# A helical minibinder against an SRPBCC family protein

The site on this SRPBCC family protein posed a problem of fit: its mostly hydrophobic side chains were spread over loops, strands and helix, with few polar groups to orient a partner. A two-helix binder of 63 residues had to cover this uneven surface while keeping its own fold. All structures and binding effects described here were computed, and however reasonable they seem, none was measured.

Target sequence: MPSIRTSIRIPAPPARVWQELADISTHVEWMADAVAIRFTTDQQEGVGTTFECDTKVGPLRLVDVMEVTSWEDERRMGVRHVGLVTGTGEFTLTPAGADGGLTDLTWTESLVFPWYLGGPLGARVATPVLRRIWEGNLRRFARRI

Starting binder: SITPAEKLAQEIREQERLRKQMEKAAAELGASGDDDDRAFAALINALLVALRGVIRMLRKMQQ

Backbone model:
Amino acid sequence: MPSIRTSIRIPAPPARVWQELADISTHVEWMADAVAIRFTTDQQEGVGTTFECDTKVGPLRLVDVMEVTSWEDERRMGVRHVGLVTGTGEFTLTPAGADGGLTDLTWTESLVFPWYLGGPLGARVATPVLRRIWEGNLRRFARRI
Amino acid sequence: SITPAEKLAQEIREQERLRKQMEKAAAELGASGDDDDRAFAALINALLVALRGVIRMLRKMQQ
């Protein structure tokens, strides 16, 4: 099944990139039109962390409910979308460059939209646009490093 | 409780409301000079294809 995969090479080692990525509360600062993140668990890091993300696109509002399902320091963070939109997402950090001083940050998403938006077919129709948006998000993230 | 016919009518009204909100958002974002806004407009327009089909299906169920 096709998924949306985007990546960017960041001129910093995985530890530095992870330091920024692992602070979920700051994701609104680089993701397009993300408005707020509200943790619903006491923990804000690691597997089992659950949060809501409000997205506003013009007058349209969306709420995405997410639970962290994998967490490997300096290597990966995976989530499950469990609200209106379902599916999975994952960030993966791979050392790059001759001495591992760079990072390839890969963002993979597999989303299933509600039936009135076409479900899996709707997600596939939206894929080229979502890839472009997420490439922009990754560029904004890289500028924070 | 509501009848099946009343529930279907409510569903159509909710989806029509969503369609109108999405059309307005796509128009506003599509007129923007910002590349991110235009990308979001394209996303919304792609999803509108599916939503319009759903609304058409729901209205056929009323007949």

Each variant was built on the running best and compared with it. All substitutions were in the binder.

## The two helices and their junction

The first variant put phenylalanine in place of Leu29, late in helix 1, and glutamate in place of Asp36, early in helix 2. It scored below the starting design. Both side chains grew while keeping their character, but neither design could be placed confidently on the target, so no contact explained the loss.

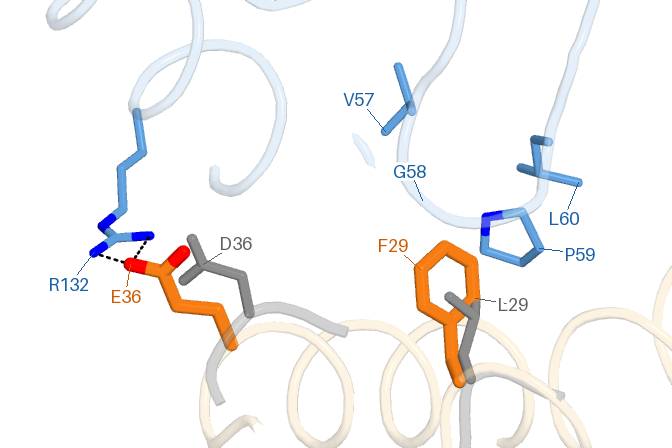
Phenylalanine in place of Leu29 and glutamate in place of Asp36 near target Val57, Pro59 and Arg132, with the old binder laid onto the new pose (old side chains gray, new ones orange, target residues blue). In every panel, a dashed line is a polar contact in that particular model; the text goes by what most predictions agree on, which may be fewer bonds.

With tyrosine in place of Leu43 and isoleucine in place of Leu58, both in helix 2, predicted affinity decreased. The pose remained uncertain. Both replacements generally favor helices less than leucine, which may have contributed.

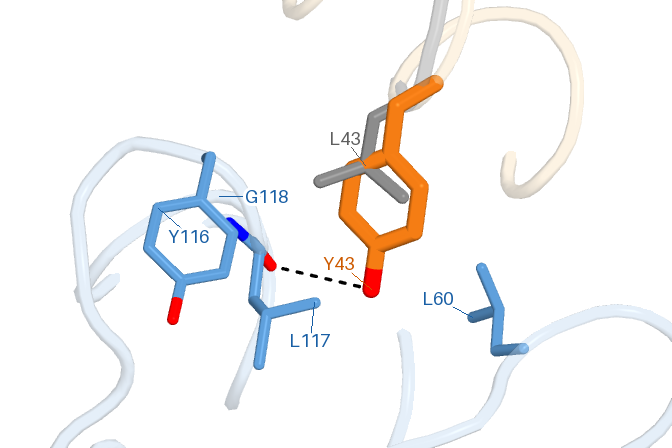
Tyrosine in place of Leu43 near target Leu60, Tyr116 and Leu117, with the old binder overlaid on the new pose.

Glutamine in place of Met22 also scored below the start. This put a polar amide midway along helix 1, possibly costing useful hydrophobic surface, though there was no reliable pose to confirm it.

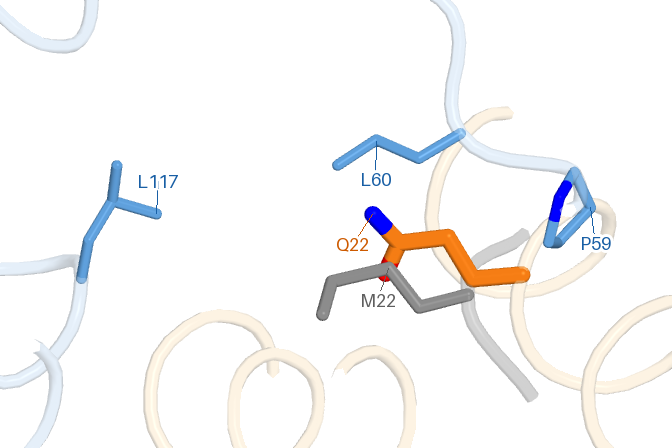
Glutamine in place of Met22, with target Pro59, Leu60 and Leu117.

Arginine in place of Ala50, together with phenylalanine in place of Leu58, decreased predicted affinity. Helix 2 gained a long cationic side chain and an aromatic ring without finding a definite position on the target.

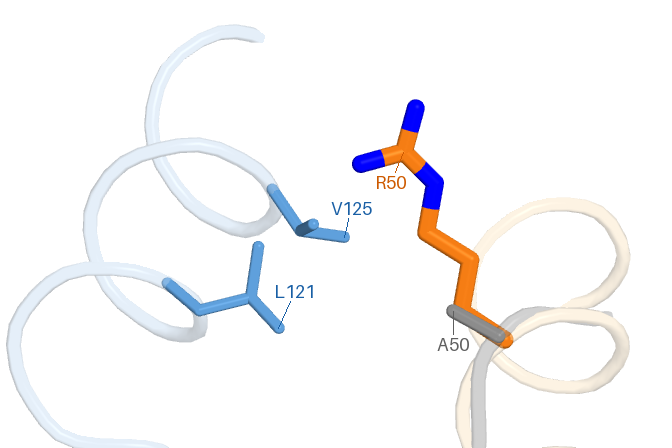
Arginine in place of Ala50 near target Leu121 and Val125, with the old binder laid onto the new pose.

A variant with alanine in place of Leu47 and phenylalanine in place of Leu51 scored below the running best. The pair shifted hydrophobic bulk one turn along helix 2, but the modelled complex was too uncertain to show what either residue touched.

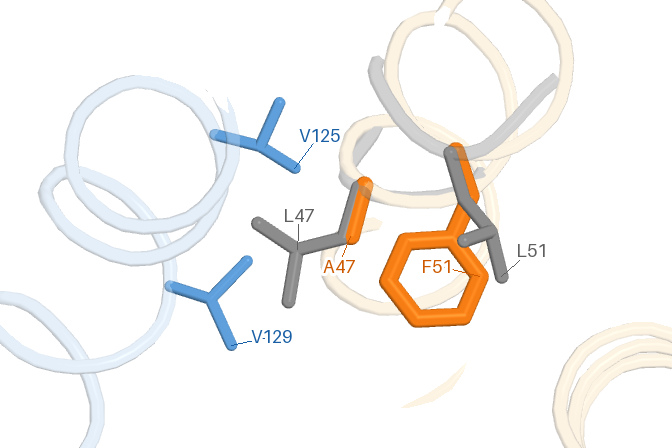
Alanine in place of Leu47 and phenylalanine in place of Leu51 near target Val125 and Val129, with the old binder superimposed on the new pose.

Tryptophan in place of Asp35 came with phenylalanine in place of Ala39, and predicted affinity decreased. The start of helix 2 lost a charge and gained large rings, yet the added hydrophobic surface produced no convincing pose.

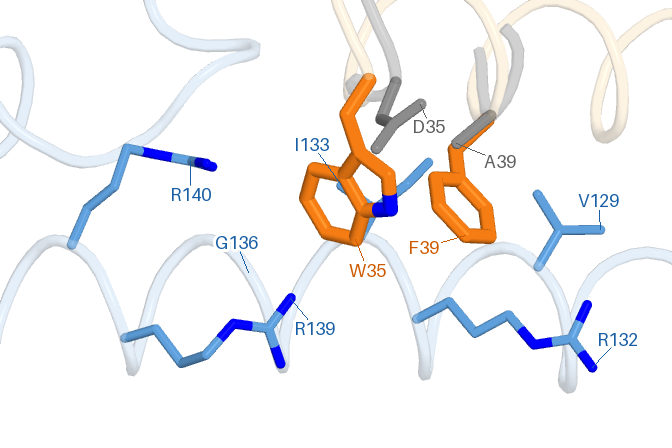
Tryptophan in place of Asp35 and phenylalanine in place of Ala39, with target Val129, Arg132 and Ile133.

Next, tryptophan in place of Leu29 and tyrosine in place of Asp36 scored below the start. Aromatic side chains now flanked the turn between the helices. With the binder's placement unresolved, the cost could not be traced to either.

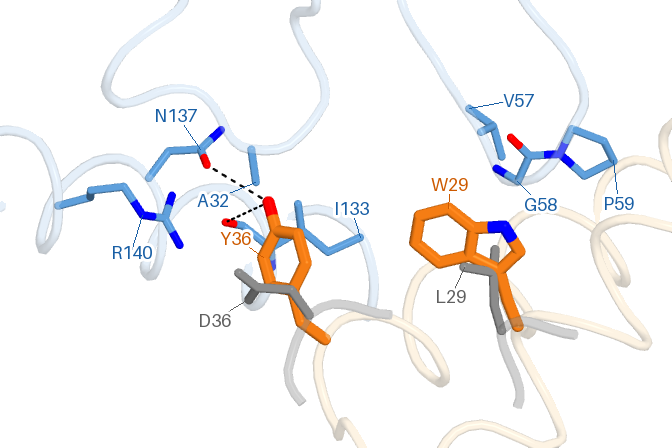
Tryptophan in place of Leu29 and tyrosine in place of Asp36, with target Val57, Pro59 and Ile133.

Proline in place of Leu29, paired with glutamine in place of Ala46 in helix 2, decreased predicted affinity. Proline, lacking a backbone amide hydrogen, may have disturbed the end of helix 1, although no dependable contacts supported that reading.

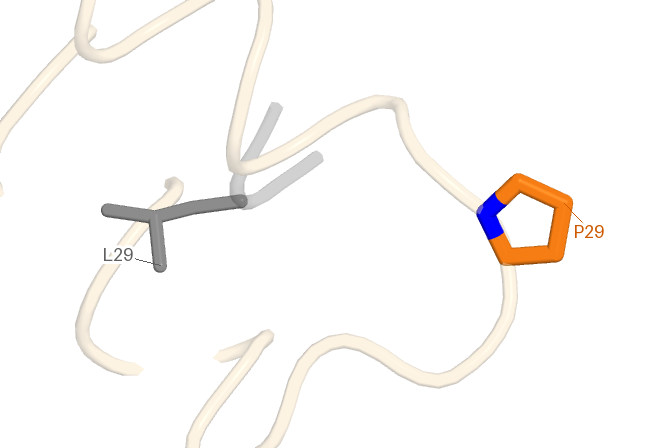
Proline in place of Leu29, with the old binder laid onto the new pose and no target residue close enough to draw.

Tryptophan in place of Leu43, tried alone, scored below the running best. The pose was again unclear. Together with the earlier tyrosine variant, this suggested that a large ring suited this part of helix 2 less than leucine did.

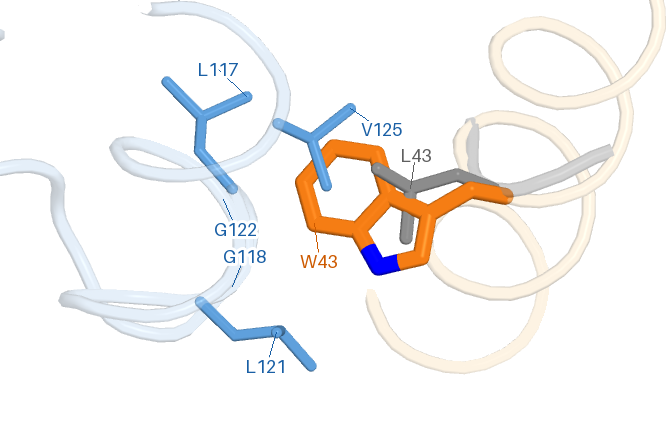
Tryptophan in place of Leu43 near target Leu117, Gly122 and Val125, with the old binder overlaid on the new pose.

With glycine in place of Met22 and tyrosine in place of Asp35, predicted affinity decreased. Glycine removed a hydrophobic side chain and may have loosened helix 1, but no trustworthy interface was available to check.

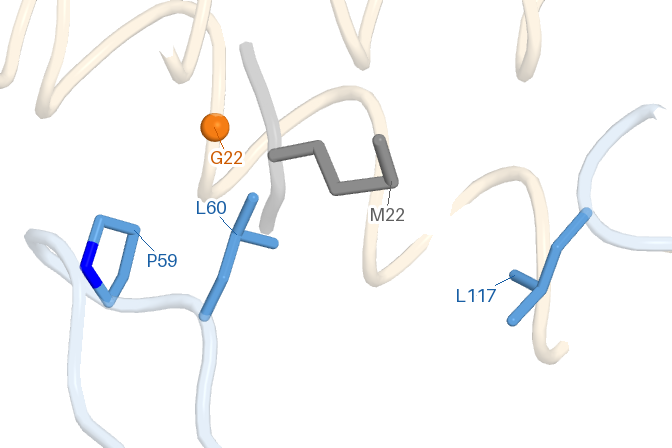
Glycine in place of Met22, with target Pro59, Leu60 and Leu117.

Leucine in place of Glu28 scored below the start. It exchanged a carboxylate for a hydrocarbon late in helix 1. The binder still had no settled pose, leaving the result unexplained.

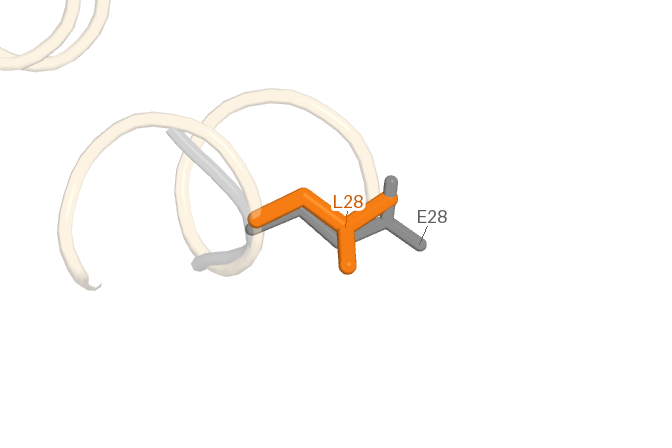
Leucine in place of Glu28, with the old binder laid onto the new pose and no target residue within drawing distance.

## The face of helix 2 and its neighbors on helix 1

Aspartate in place of Phe40 and leucine in place of Val54 decreased predicted affinity. A charge may have been unwelcome where the ring had been, but the geometry was uncertain and the substitutions were not separated. The starting design remained the running best.

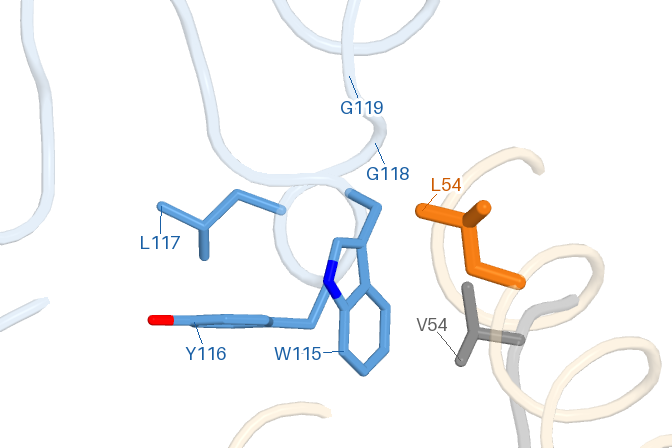
Leucine in place of Val54, with target Trp115, Tyr116 and Leu117.

Isoleucine in place of Phe40 and proline in place of Ala50 scored far above the start. The previously unplaced binder now had a confident pose, with Ile40 against target Ile133 and Pro50 against the target loop at Tyr116, Leu117 and Gly118. Isoleucine may have fitted the target helix better than the larger ring. Proline usually strains a helix, but its compact ring, or a bend it introduced, may have matched this loop. Neither could be credited alone, and both were carried forward in the new running best.

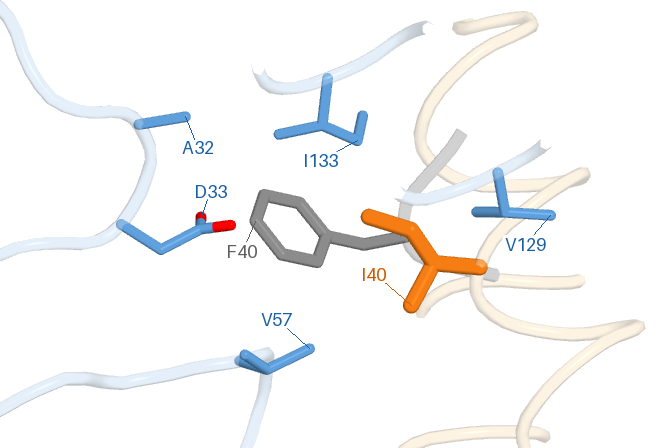
Isoleucine in place of Phe40, with target Val57, Val129 and Ile133.

With leucine in place of Met22 and phenylalanine in place of Leu47, predicted affinity decreased sharply. Met22 had touched target Leu117, while Leu47 had nestled among target Phe113, Leu117 and Gly122. The variant could no longer be placed with confidence. Since both replacements were hydrophobic, shape was the likelier problem: a branch or a ring may have crowded the fit around target Leu117.

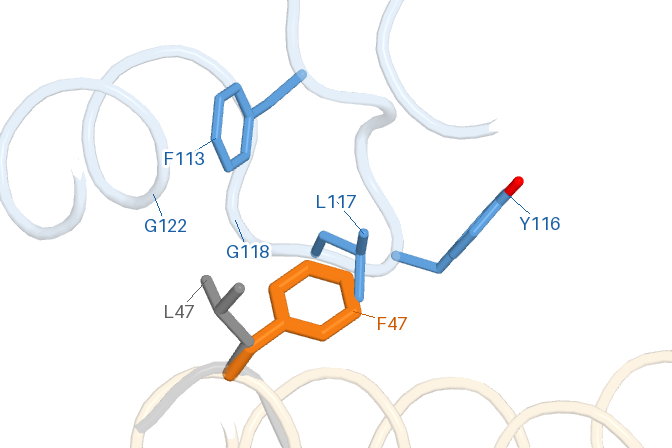
Phenylalanine in place of Leu47 near target Phe113, Leu117 and Gly122, with the variant laid onto the earlier design's pose.

Tryptophan in place of Asp36 and threonine in place of Met57 scored far below the running best. Asp36 had formed a salt bridge with target Arg132 and touched target Ile133; tryptophan lay against both but could not pair with the charge. At the other end of helix 2, Met57 had reached target Trp115, whereas the shorter threonine made no lasting contact. Either loss may have mattered, and a new contact between binder Leu29 and target Gly58 did not compensate.

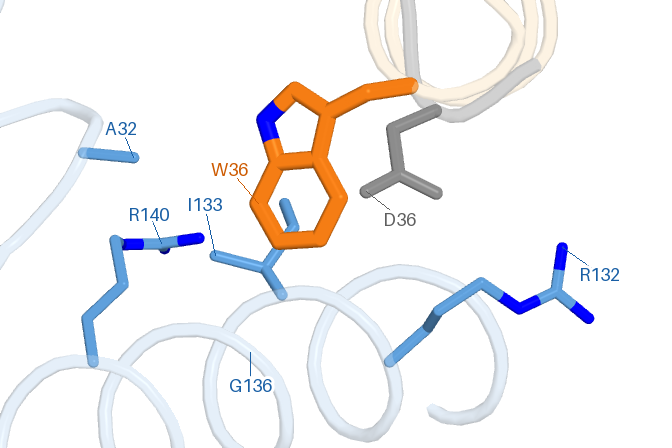
Tryptophan in place of Asp36, with target Arg132 and Ile133.

Leucine in place of Ala46 left predicted affinity essentially unchanged. Alanine had only grazed target Val125 and leucine kept no steady contact, suggesting a position at the margin of the interface. Ala46 was retained.

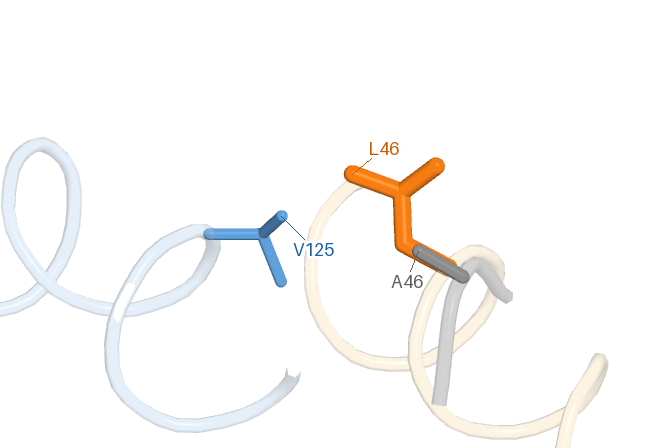
Leucine in place of Ala46, with target Val125.

## Helix 1 and the flanks of the site

Glycine in place of Leu29 and methionine in place of Ile40 greatly decreased predicted affinity. Leu29 had rested on target Val57, a contact that glycine lost. Met40 reached target Val57 and Val129 but gave up isoleucine's contact with target Ile133. The flexible methionine may have been a poor exchange for that packing, or glycine may have frayed helix 1.

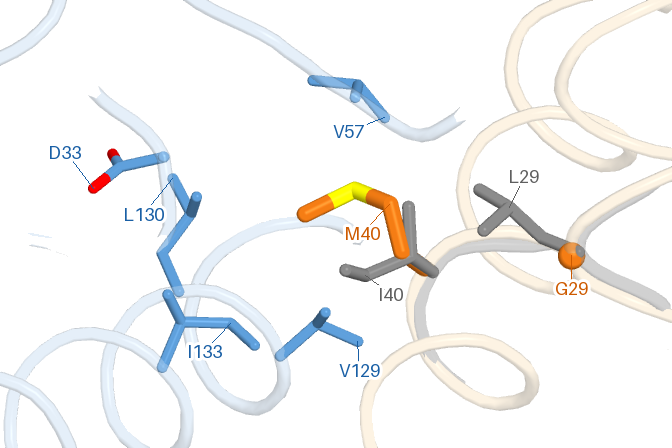
Glycine in place of Leu29 and methionine in place of Ile40, with target Val57, Val129 and Ile133.

Phenylalanine in place of Glu14 increased predicted affinity. The glutamate, in helix 1, had made no consistent target contact, while the new ring packed against target Tyr116. This substitution came alone, so the gain belonged to it, probably through better burial of the tyrosine. It was carried forward.

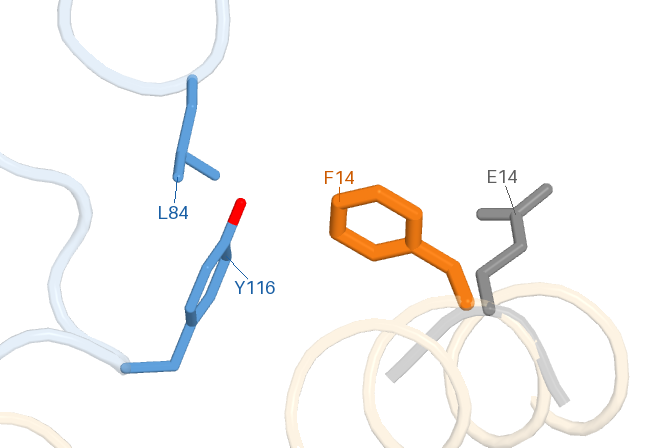
Phenylalanine in place of Glu14, with target Leu84 and Tyr116.

## The whole interface

The best design overall combined Phe14, Ile40 and Pro50. It had a confidently predicted interface and scored far above the start.

Final binder: SITPAEKLAQEIRFQERLRKQMEKAAAELGASGDDDDRAIAALINALLVPLRGVIRMLRKMQQ

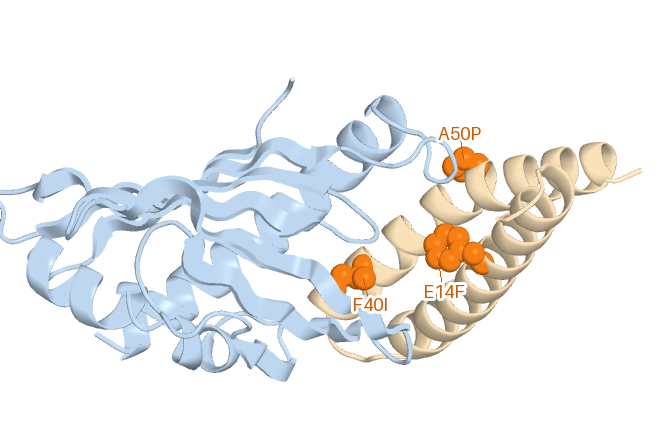
The final complex, with the target pale blue, the binder pale orange and side chains that differ from the start as orange spheres.

The predictions favored close, mostly nonpolar packing around the target loop from Phe113 to Gly118. Binder Phe14, Gln15, Leu18, Leu51 and Val54 surrounded target Tyr116, with Leu51 adding a hydrogen bond between the backbones. Binder Met22, Leu47 and Pro50 enclosed target Leu117. Here the preferred design had an aromatic ring at position 14, methionine at 22, leucine at 47 and 51, and proline at 50, the last tested only alongside Ile40.

Along the target helix, the predictions favored aliphatic side chains at binder positions 39, 40 and 43, and aspartate at 36 opposite target Arg132. Binder Glu28 and Leu29 covered target Pro59 and Val57, respectively. Variants with aromatics at 29, 36, 39, 43, 47 or 51, glycine at 22 or 29, or glutamine at 22 all scored lower, although most carried a second substitution. Extra bulk was therefore generally disfavored in the predictions, except where a ring at position 14 made a contact that had been missing.